# Side-chain replacements in a minibinder against a fungal adenosine 5'-monophosphoramidase

The starting design was a largely helical minibinder of 84 residues, modelled with its second helix lying against the strands and adjoining loops of a fungal adenosine 5'-monophosphoramidase. All structures and binding outcomes described here came from computation rather than experiment.

Target sequence: MKVFESDKTYAFLDINPLSYGHALVIPKYHGAKLTDVPDEHLEELLPVASRIAKATGSENFNILQNNGRIAHQVVDHVHVHMIPKPNEEEGLGVGWPQQQGNKEKLTKLQEEIKSKI

Starting design: MSRAERLAREIVDRAYDRGGILNPLLALMDLHLVTDAPSEELVEILARAINERRGGGEVFEFSEEDAEDAAEFAREAKAPQASQ

Predicted complex (target, then binder):
Amino acid sequence: MKVFESDKTYAFLDINPLSYGHALVIPKYHGAKLTDVPDEHLEELLPVASRIAKATGSENFNILQNNGRIAHQVVDHVHVHMIPKPNEEEGLGVGWPQQQGNKEKLTKLQEEIKSKI
Amino acid sequence: MSRAERLAREIVDRAYDRGGILNPLLALMDLHLVTDAPSEELVEILARAINERRGGGEVFEFSEEDAEDAAEFAREAKAPQASQ
């Protein structure tokens, strides 16, 4: 069910979709996690997902990319889901348990990240 | 059990045991990338693994077009391919 192909990127419809128009956008470069794939092979993923969302007429949709088993990654090749949300019942279900922030810990984390990226 | 069959079962089990999203074509593409097994074998192995875990409804089969697309994708990809 291919819908897009370039030198670096491949996209196709999911035949077991969460909702009508659910698509996958993947790099041709093989890497299990987002952090395993060079930036040049990631750069088309979101633009292509956006073009597919427009082509499906999806007003509301999710972009989902999972890295690791406990983050619900099933296949060890980077893939970006575009999942239409046509109503409250169809598409990606969510539960978002937020945590209480700690300013001191967050400031230390902020500094650590900035020094490493 | 062959390496290809073990990997196919692991992929399918991850989806059903942990509530992940299983895309059969992506799984087939991944098997092509990481094994040297013939396309016909990968198709059979993965379809069998899927059918063992899915409930109800019709039997899952890959179309010839999707099987060919997965094989072509793997030939074009730059990822390493394992030799046996």

In helix 2, binder L26 sat among target F12, L24, I26, V75 and H79, while binder P24, L25 and M29 extended the nonpolar contact across target I15, F12 and Y10. From helix 1, binder R14 and A15 rested on target V74. From helix 4, binder F73 covered target Y10, I26 and K28, and binder E76 formed a salt bridge with that lysine. Each step modified the best design so far, the incumbent, and was compared with it.

## Step 1: R18M+D66F+F73Y

Binder R18 made a backbone hydrogen bond to target H72, D66 bonded to the backbone of target M1, and F73 lay on target Y10, I26 and K28. With these replacements present, the binder's predicted hold stayed about the same, and the starting design was retained. M18 and F66 added packing, while Y73 kept target Y10 but exchanged its other partners for target K2 and F12. Gains and losses may have cancelled.

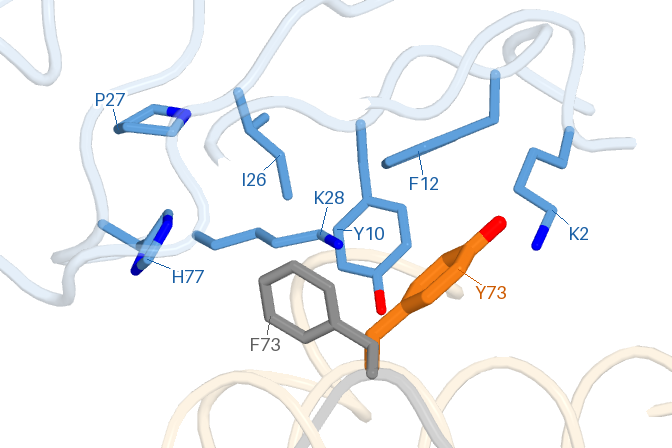
F73Y is shown with the old side chain gray, the new one orange, and target residues including K2, Y10 and F12 blue. Dashes in these pictures mark polar contacts in a single prediction; the text counts only contacts that most of the models share.

## Step 2: A79G

Binder A79, in the C-terminal loop, had no persistent target contact. Scoring the replacement suggested better binding, and it entered the incumbent. G79 also lacked a stable partner, and binder R14 lost its salt bridge to target D76, so the contacts did not explain the gain.

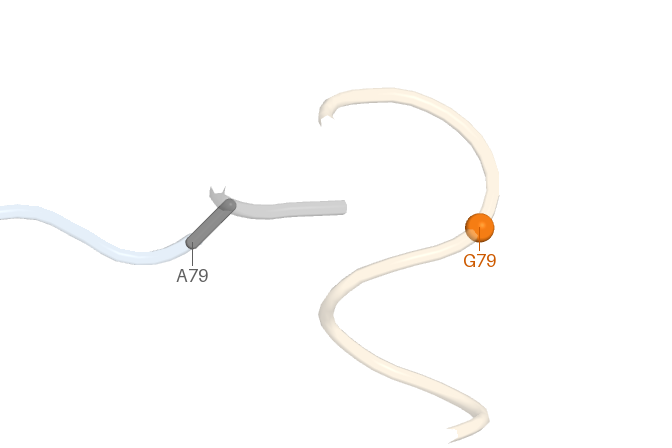
A79G is shown with the old binder laid onto the new pose and no target residue close enough to draw.

## Step 3: R14Y+L22V+Q81N

Binder R14 lay against target R69 and V74, hydrogen-bonding to the latter's backbone. In the binder's loops, L22 grazed target D14, N16 and V74, and Q81 grazed target H30. When the replacements were applied, predicted binding went down, and they were discarded. Y14 bonded to the backbone of target R69 instead, V22 made a backbone bond to target N16, and N81 met target H30. Losing the bond to V74 may have outweighed these additions, although no replacement was isolated.

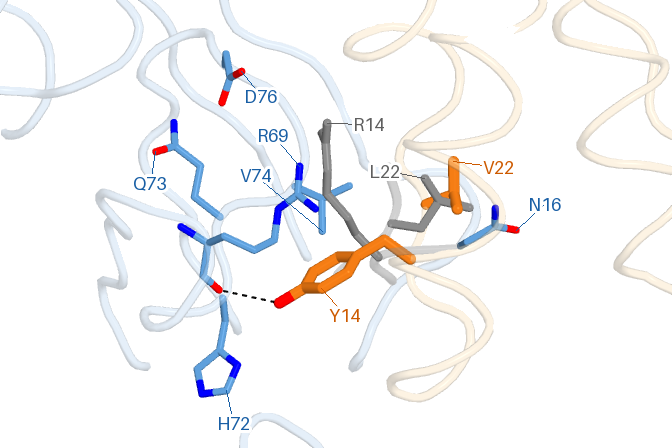
R14Y and L22V are shown near target N16, R69, V74 and D76.

## Step 4: D66M

Binder D66, in helix 4, hydrogen-bonded to the backbone of target M1. With methionine there, the modelled grip held steady, and the incumbent stood. M66 lost the bond and only brushed target I15, suggesting that the bond contributed little.

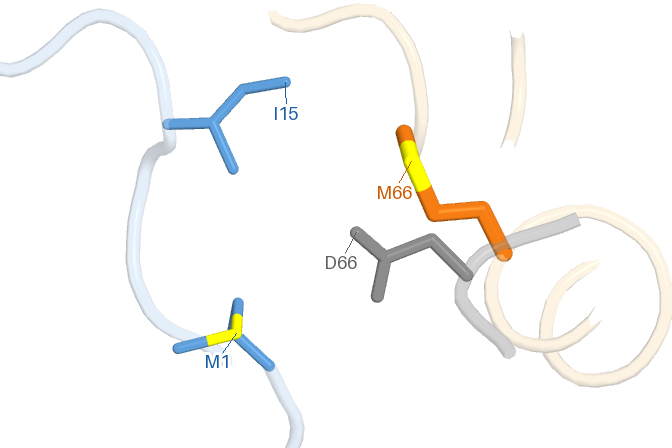
D66M is shown beside target M1 and I15.

## Step 5: A15I+L26I

Binder A15 rested on target V74, and L26 filled the patch around target F12, L24 and I26. Scoring the pair suggested far poorer binding, and it was dropped. The complex could not be modelled reliably, leaving new contacts unknown. Both replacements put β-branched side chains on packed helix faces, where either could have spoiled the fit.

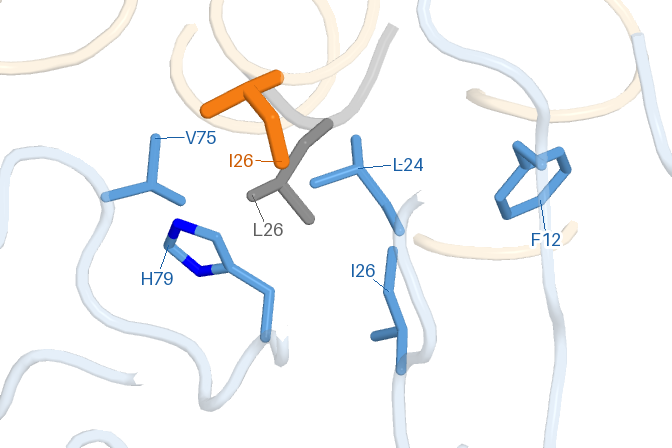
L26I is shown with target F12, L24, I26, V75 and H79.

## Step 6: G20A+I21T+L26M

In the loop before helix 2, binder G20 skimmed target H72 and V74, and I21 lay on target L18 and H81. Binder L26 occupied the central patch. With the replacements applied, computed binding fell, so the incumbent remained. M26 kept leucine's partners and added target H77, but A20 had no lasting contact, and T21 left its partners for target N16. The loss of nonpolar packing at position 21 was one plausible cause.

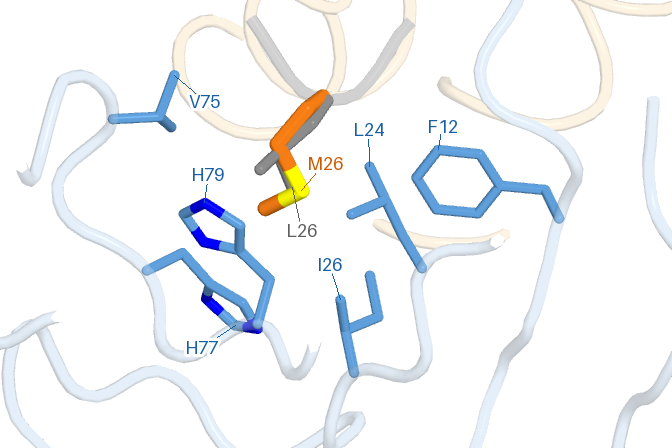
L26M is shown among target F12, L24, I26, H77 and H79.

## Step 7: L22N+N23P+D30F

Binder L22 lightly touched the target, N23 hydrogen-bonded to target D14 and contacted target L24, and D30 in helix 2 met target V75. With all three replaced, the predicted hold loosened greatly, and the variant was set aside. No dependable pose emerged. Proline may have distorted the entry to helix 2, but its effect could not be separated from the others.

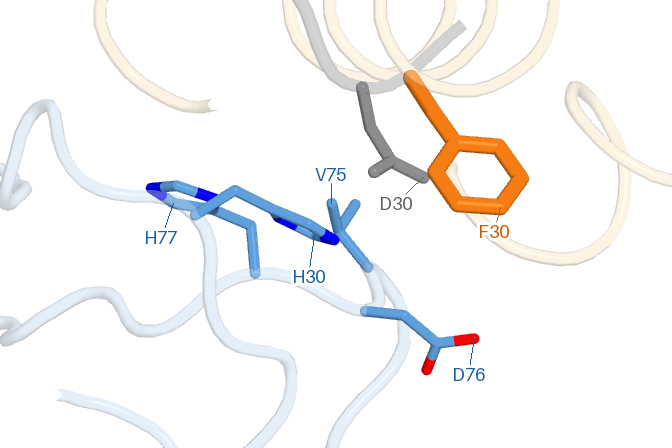
D30F is shown with target H30, V75, D76 and H77.

## Step 8: G20A+L26F+Q81R

Binder G20 and Q81 made only glancing contacts, whereas L26 was surrounded by the central patch. Scoring these replacements suggested poorer binding, and none was kept. F26 retained leucine's partners and reached target H77, A20 remained marginal, and R81 found no steady partner. The contacts offered no clear cause, though the larger ring or the lost glycine may have strained the fit.

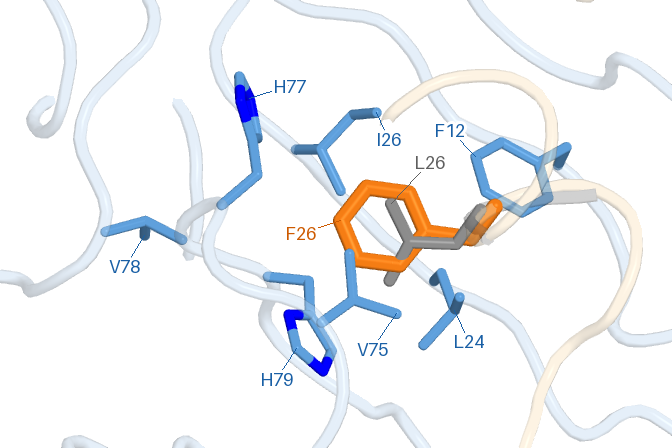
L26F is shown among target F12, L24, I26, V75, H77 and H79.

## Step 9: L22I

Binder L22 grazed target D14, N16 and V74. When isoleucine was introduced, predicted binding stayed flat, leaving the incumbent in place. I22 gained a backbone hydrogen bond to target N16, while binder I21 lost target L18 and H81, so the loop seemed to trade one interaction for another.

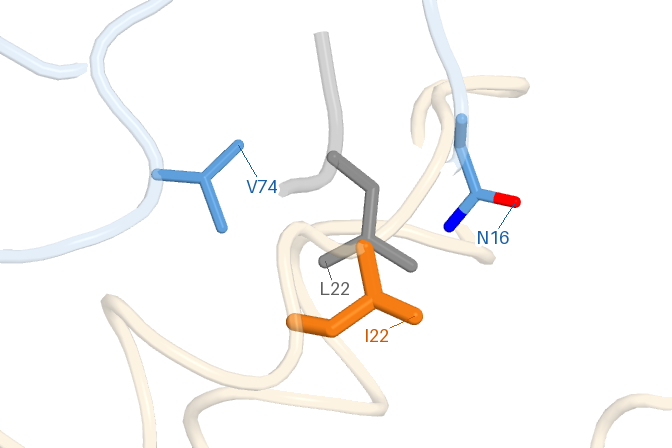
L22I is shown beside target N16 and V74.

## Step 10: I11A+L26I

Binder I11, in helix 1, brushed target V74 and V75, the latter also a partner of binder L26. With both replacements present, the modelled hold loosened, and the pair was rejected. A11 grazed only target V74, and the new isoleucine no longer reached target I26. Leucine's shape probably suited this patch better, although trimming position 11 could also have mattered.

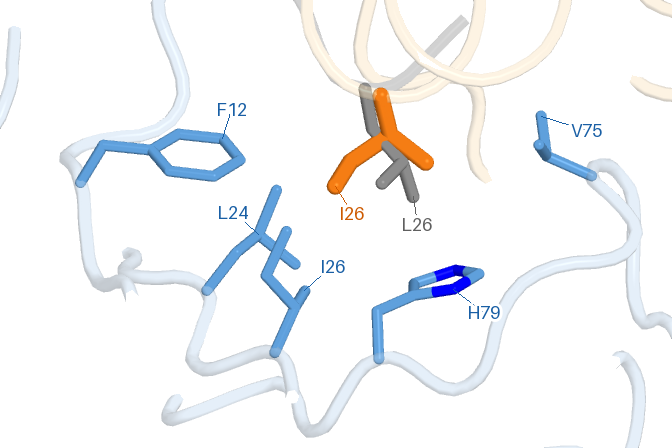
L26I is shown against target F12, L24, I26, V75 and H79.

## Step 11: L22F+D30Y

Binder L22 lay loosely by target D14, N16 and V74, and D30 contacted only target V75. Scoring the pair suggested better binding, and both were carried forward. F22 remained peripheral, whereas Y30 spread across target H30, V75 and D76, and binder R14 regained its salt bridge to target D76. Exchanging a carboxylate near that aspartate for a broad, neutral ring plausibly helped, though this step alone could not assign the credit.

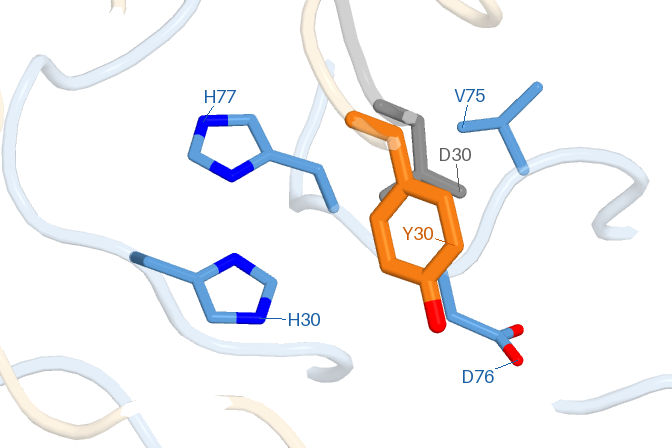
D30Y is shown with target H30, V75, D76 and H77.

## Step 12: F22L

Binder F22 skimmed target D14, N16 and V74. When leucine was restored, computed binding stayed level, and the incumbent kept F22. L22 made the same faint contacts, which pointed to D30Y as the source of the preceding gain.

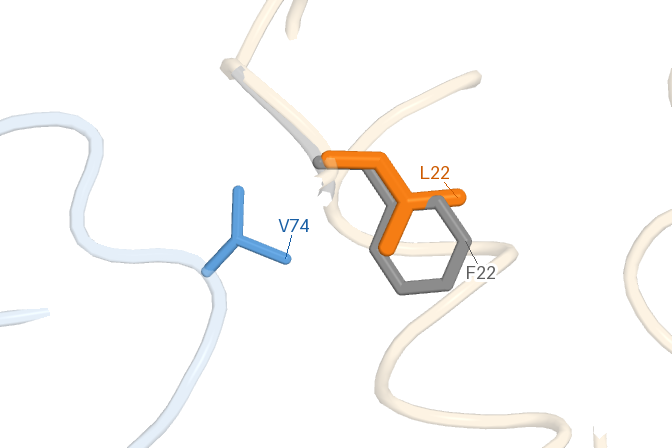
F22L is shown beside target V74.

## Step 13: N23S

Binder N23 hydrogen-bonded to target D14 and lay against target L24. With serine present, the predicted grip was essentially unchanged, and the replacement was not adopted. S23 kept the contact with target L24 but lost the bond, which therefore appeared dispensable.

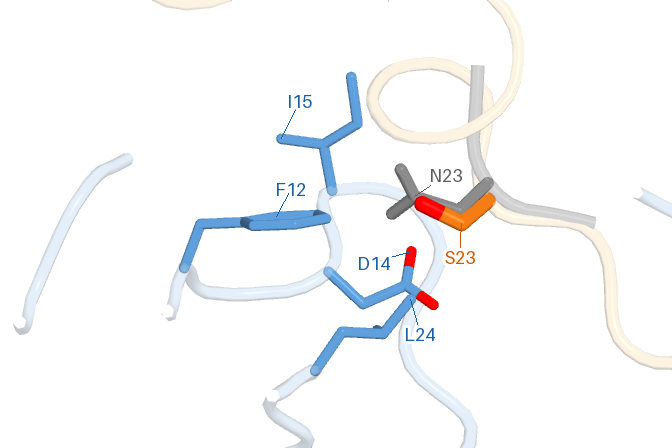
N23S is shown with target F12, D14, I15 and L24.

## Step 14: P80Q

Binder P80, in the C-terminal loop, rested on target Y29. Scoring the replacement suggested unchanged binding, and proline stayed. Q80 bonded to the backbone of target D7, while binder K78 lost its main-chain bonds to target K28 and H30. The tail apparently had alternative arrangements of similar value.

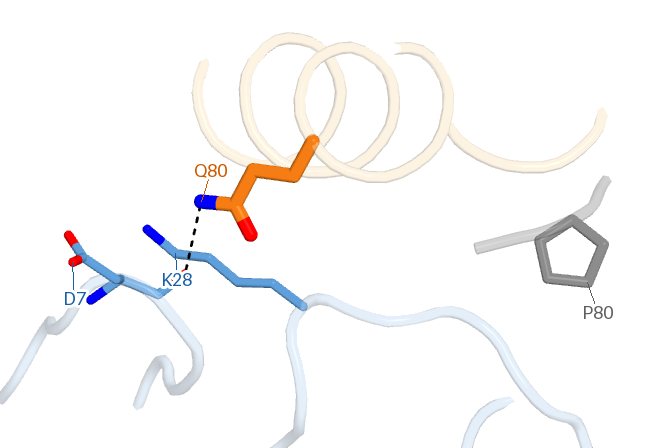
P80Q is shown near target D7 and K28, with the old binder laid onto the new pose.

## Step 15: F22L+N23S+M29I

Binder F22 made glancing contacts, N23 bonded to target D14, and M29 in helix 2 lay on target Y10 and F12. When the replacements were applied, predicted binding went up, and the variant became the incumbent. L22 made a backbone bond to target N16, S23 bonded to target D14, and I29 packed against target F12. Binder L25 also gained target M1 and I15, suggesting a reseated helix. F22L and N23S had each been neutral, so the gain probably involved M29I, whether alone or in combination with them.

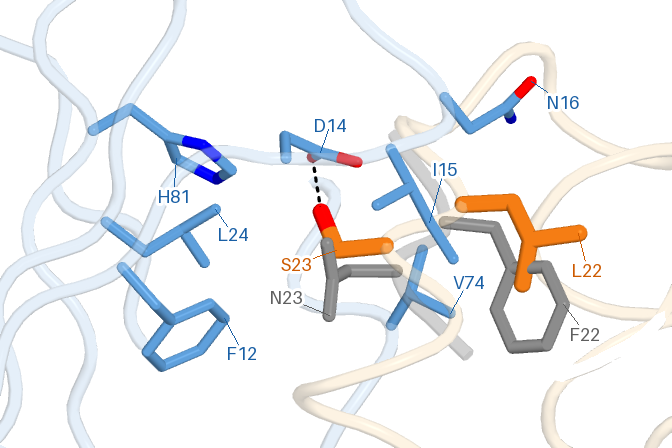
N23S and F22L are shown with target D14, I15, N16, L24 and V74.

## Step 16: G79A+P80Q

Binder G79 brushed target Y29 and H30, and P80 rested on target Y29. With both replaced, the expected hold remained about the same, and the incumbent was kept. A79 had no stable contact, Q80 again bonded to target D7, and binder K78 again lost its main-chain bonds. Binder I29 gained target Y10 and I26, perhaps compensating. Glycine's earlier advantage thus seemed to depend on context.

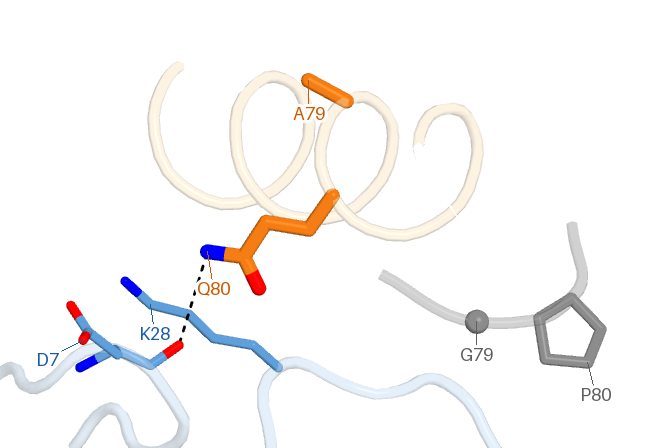
P80Q and G79A are shown near target D7 and K28, with the old binder laid onto the new pose.

## The final design: N23S+M29I+D30Y+A79G

The best design overall came from step 15. It was predicted to bind far better than the start, and its interface was modelled with confidence.

Final design: MSRAERLAREIVDRAYDRGGILSPLLALIYLHLVTDAPSEELVEILARAINERRGGGEVFEFSEEDAEDAAEFAREAKGPQASQ

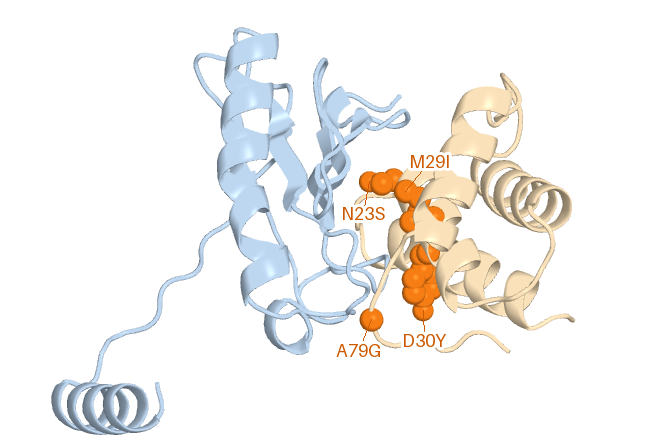
The whole final complex is shown with the target pale blue, the binder pale orange, and side chains that differ from the start as orange spheres.

The predictions favored a nonpolar face on binder helix 2: leucine at 26 in the patch of target F12, L24, I26, V75 and H79, supported by binder P24, L25 and I29. The clearest side-chain gain at the interface was tyrosine in place of aspartate at 30, facing target H30, V75 and D76. On the flanks, the best design retained binder R14 and a small A15 against target V74, a nonpolar I21 against target L18 and H81, an aromatic residue at 73 over target Y10, and an acidic E76 opposite target K28.

Binder position 22 accepted leucine, isoleucine or phenylalanine, position 23 took asparagine or serine, and positions 66 and 80 were permissive. Glycine at 79 helped in one setting, for unclear reasons. The predictions disfavored every variant that replaced L26, as well as those carrying I11A, R14Y, A15I, G20A, I21T or L22N+N23P+D30F. These were tested only in combinations, so their individual costs remained uncertain.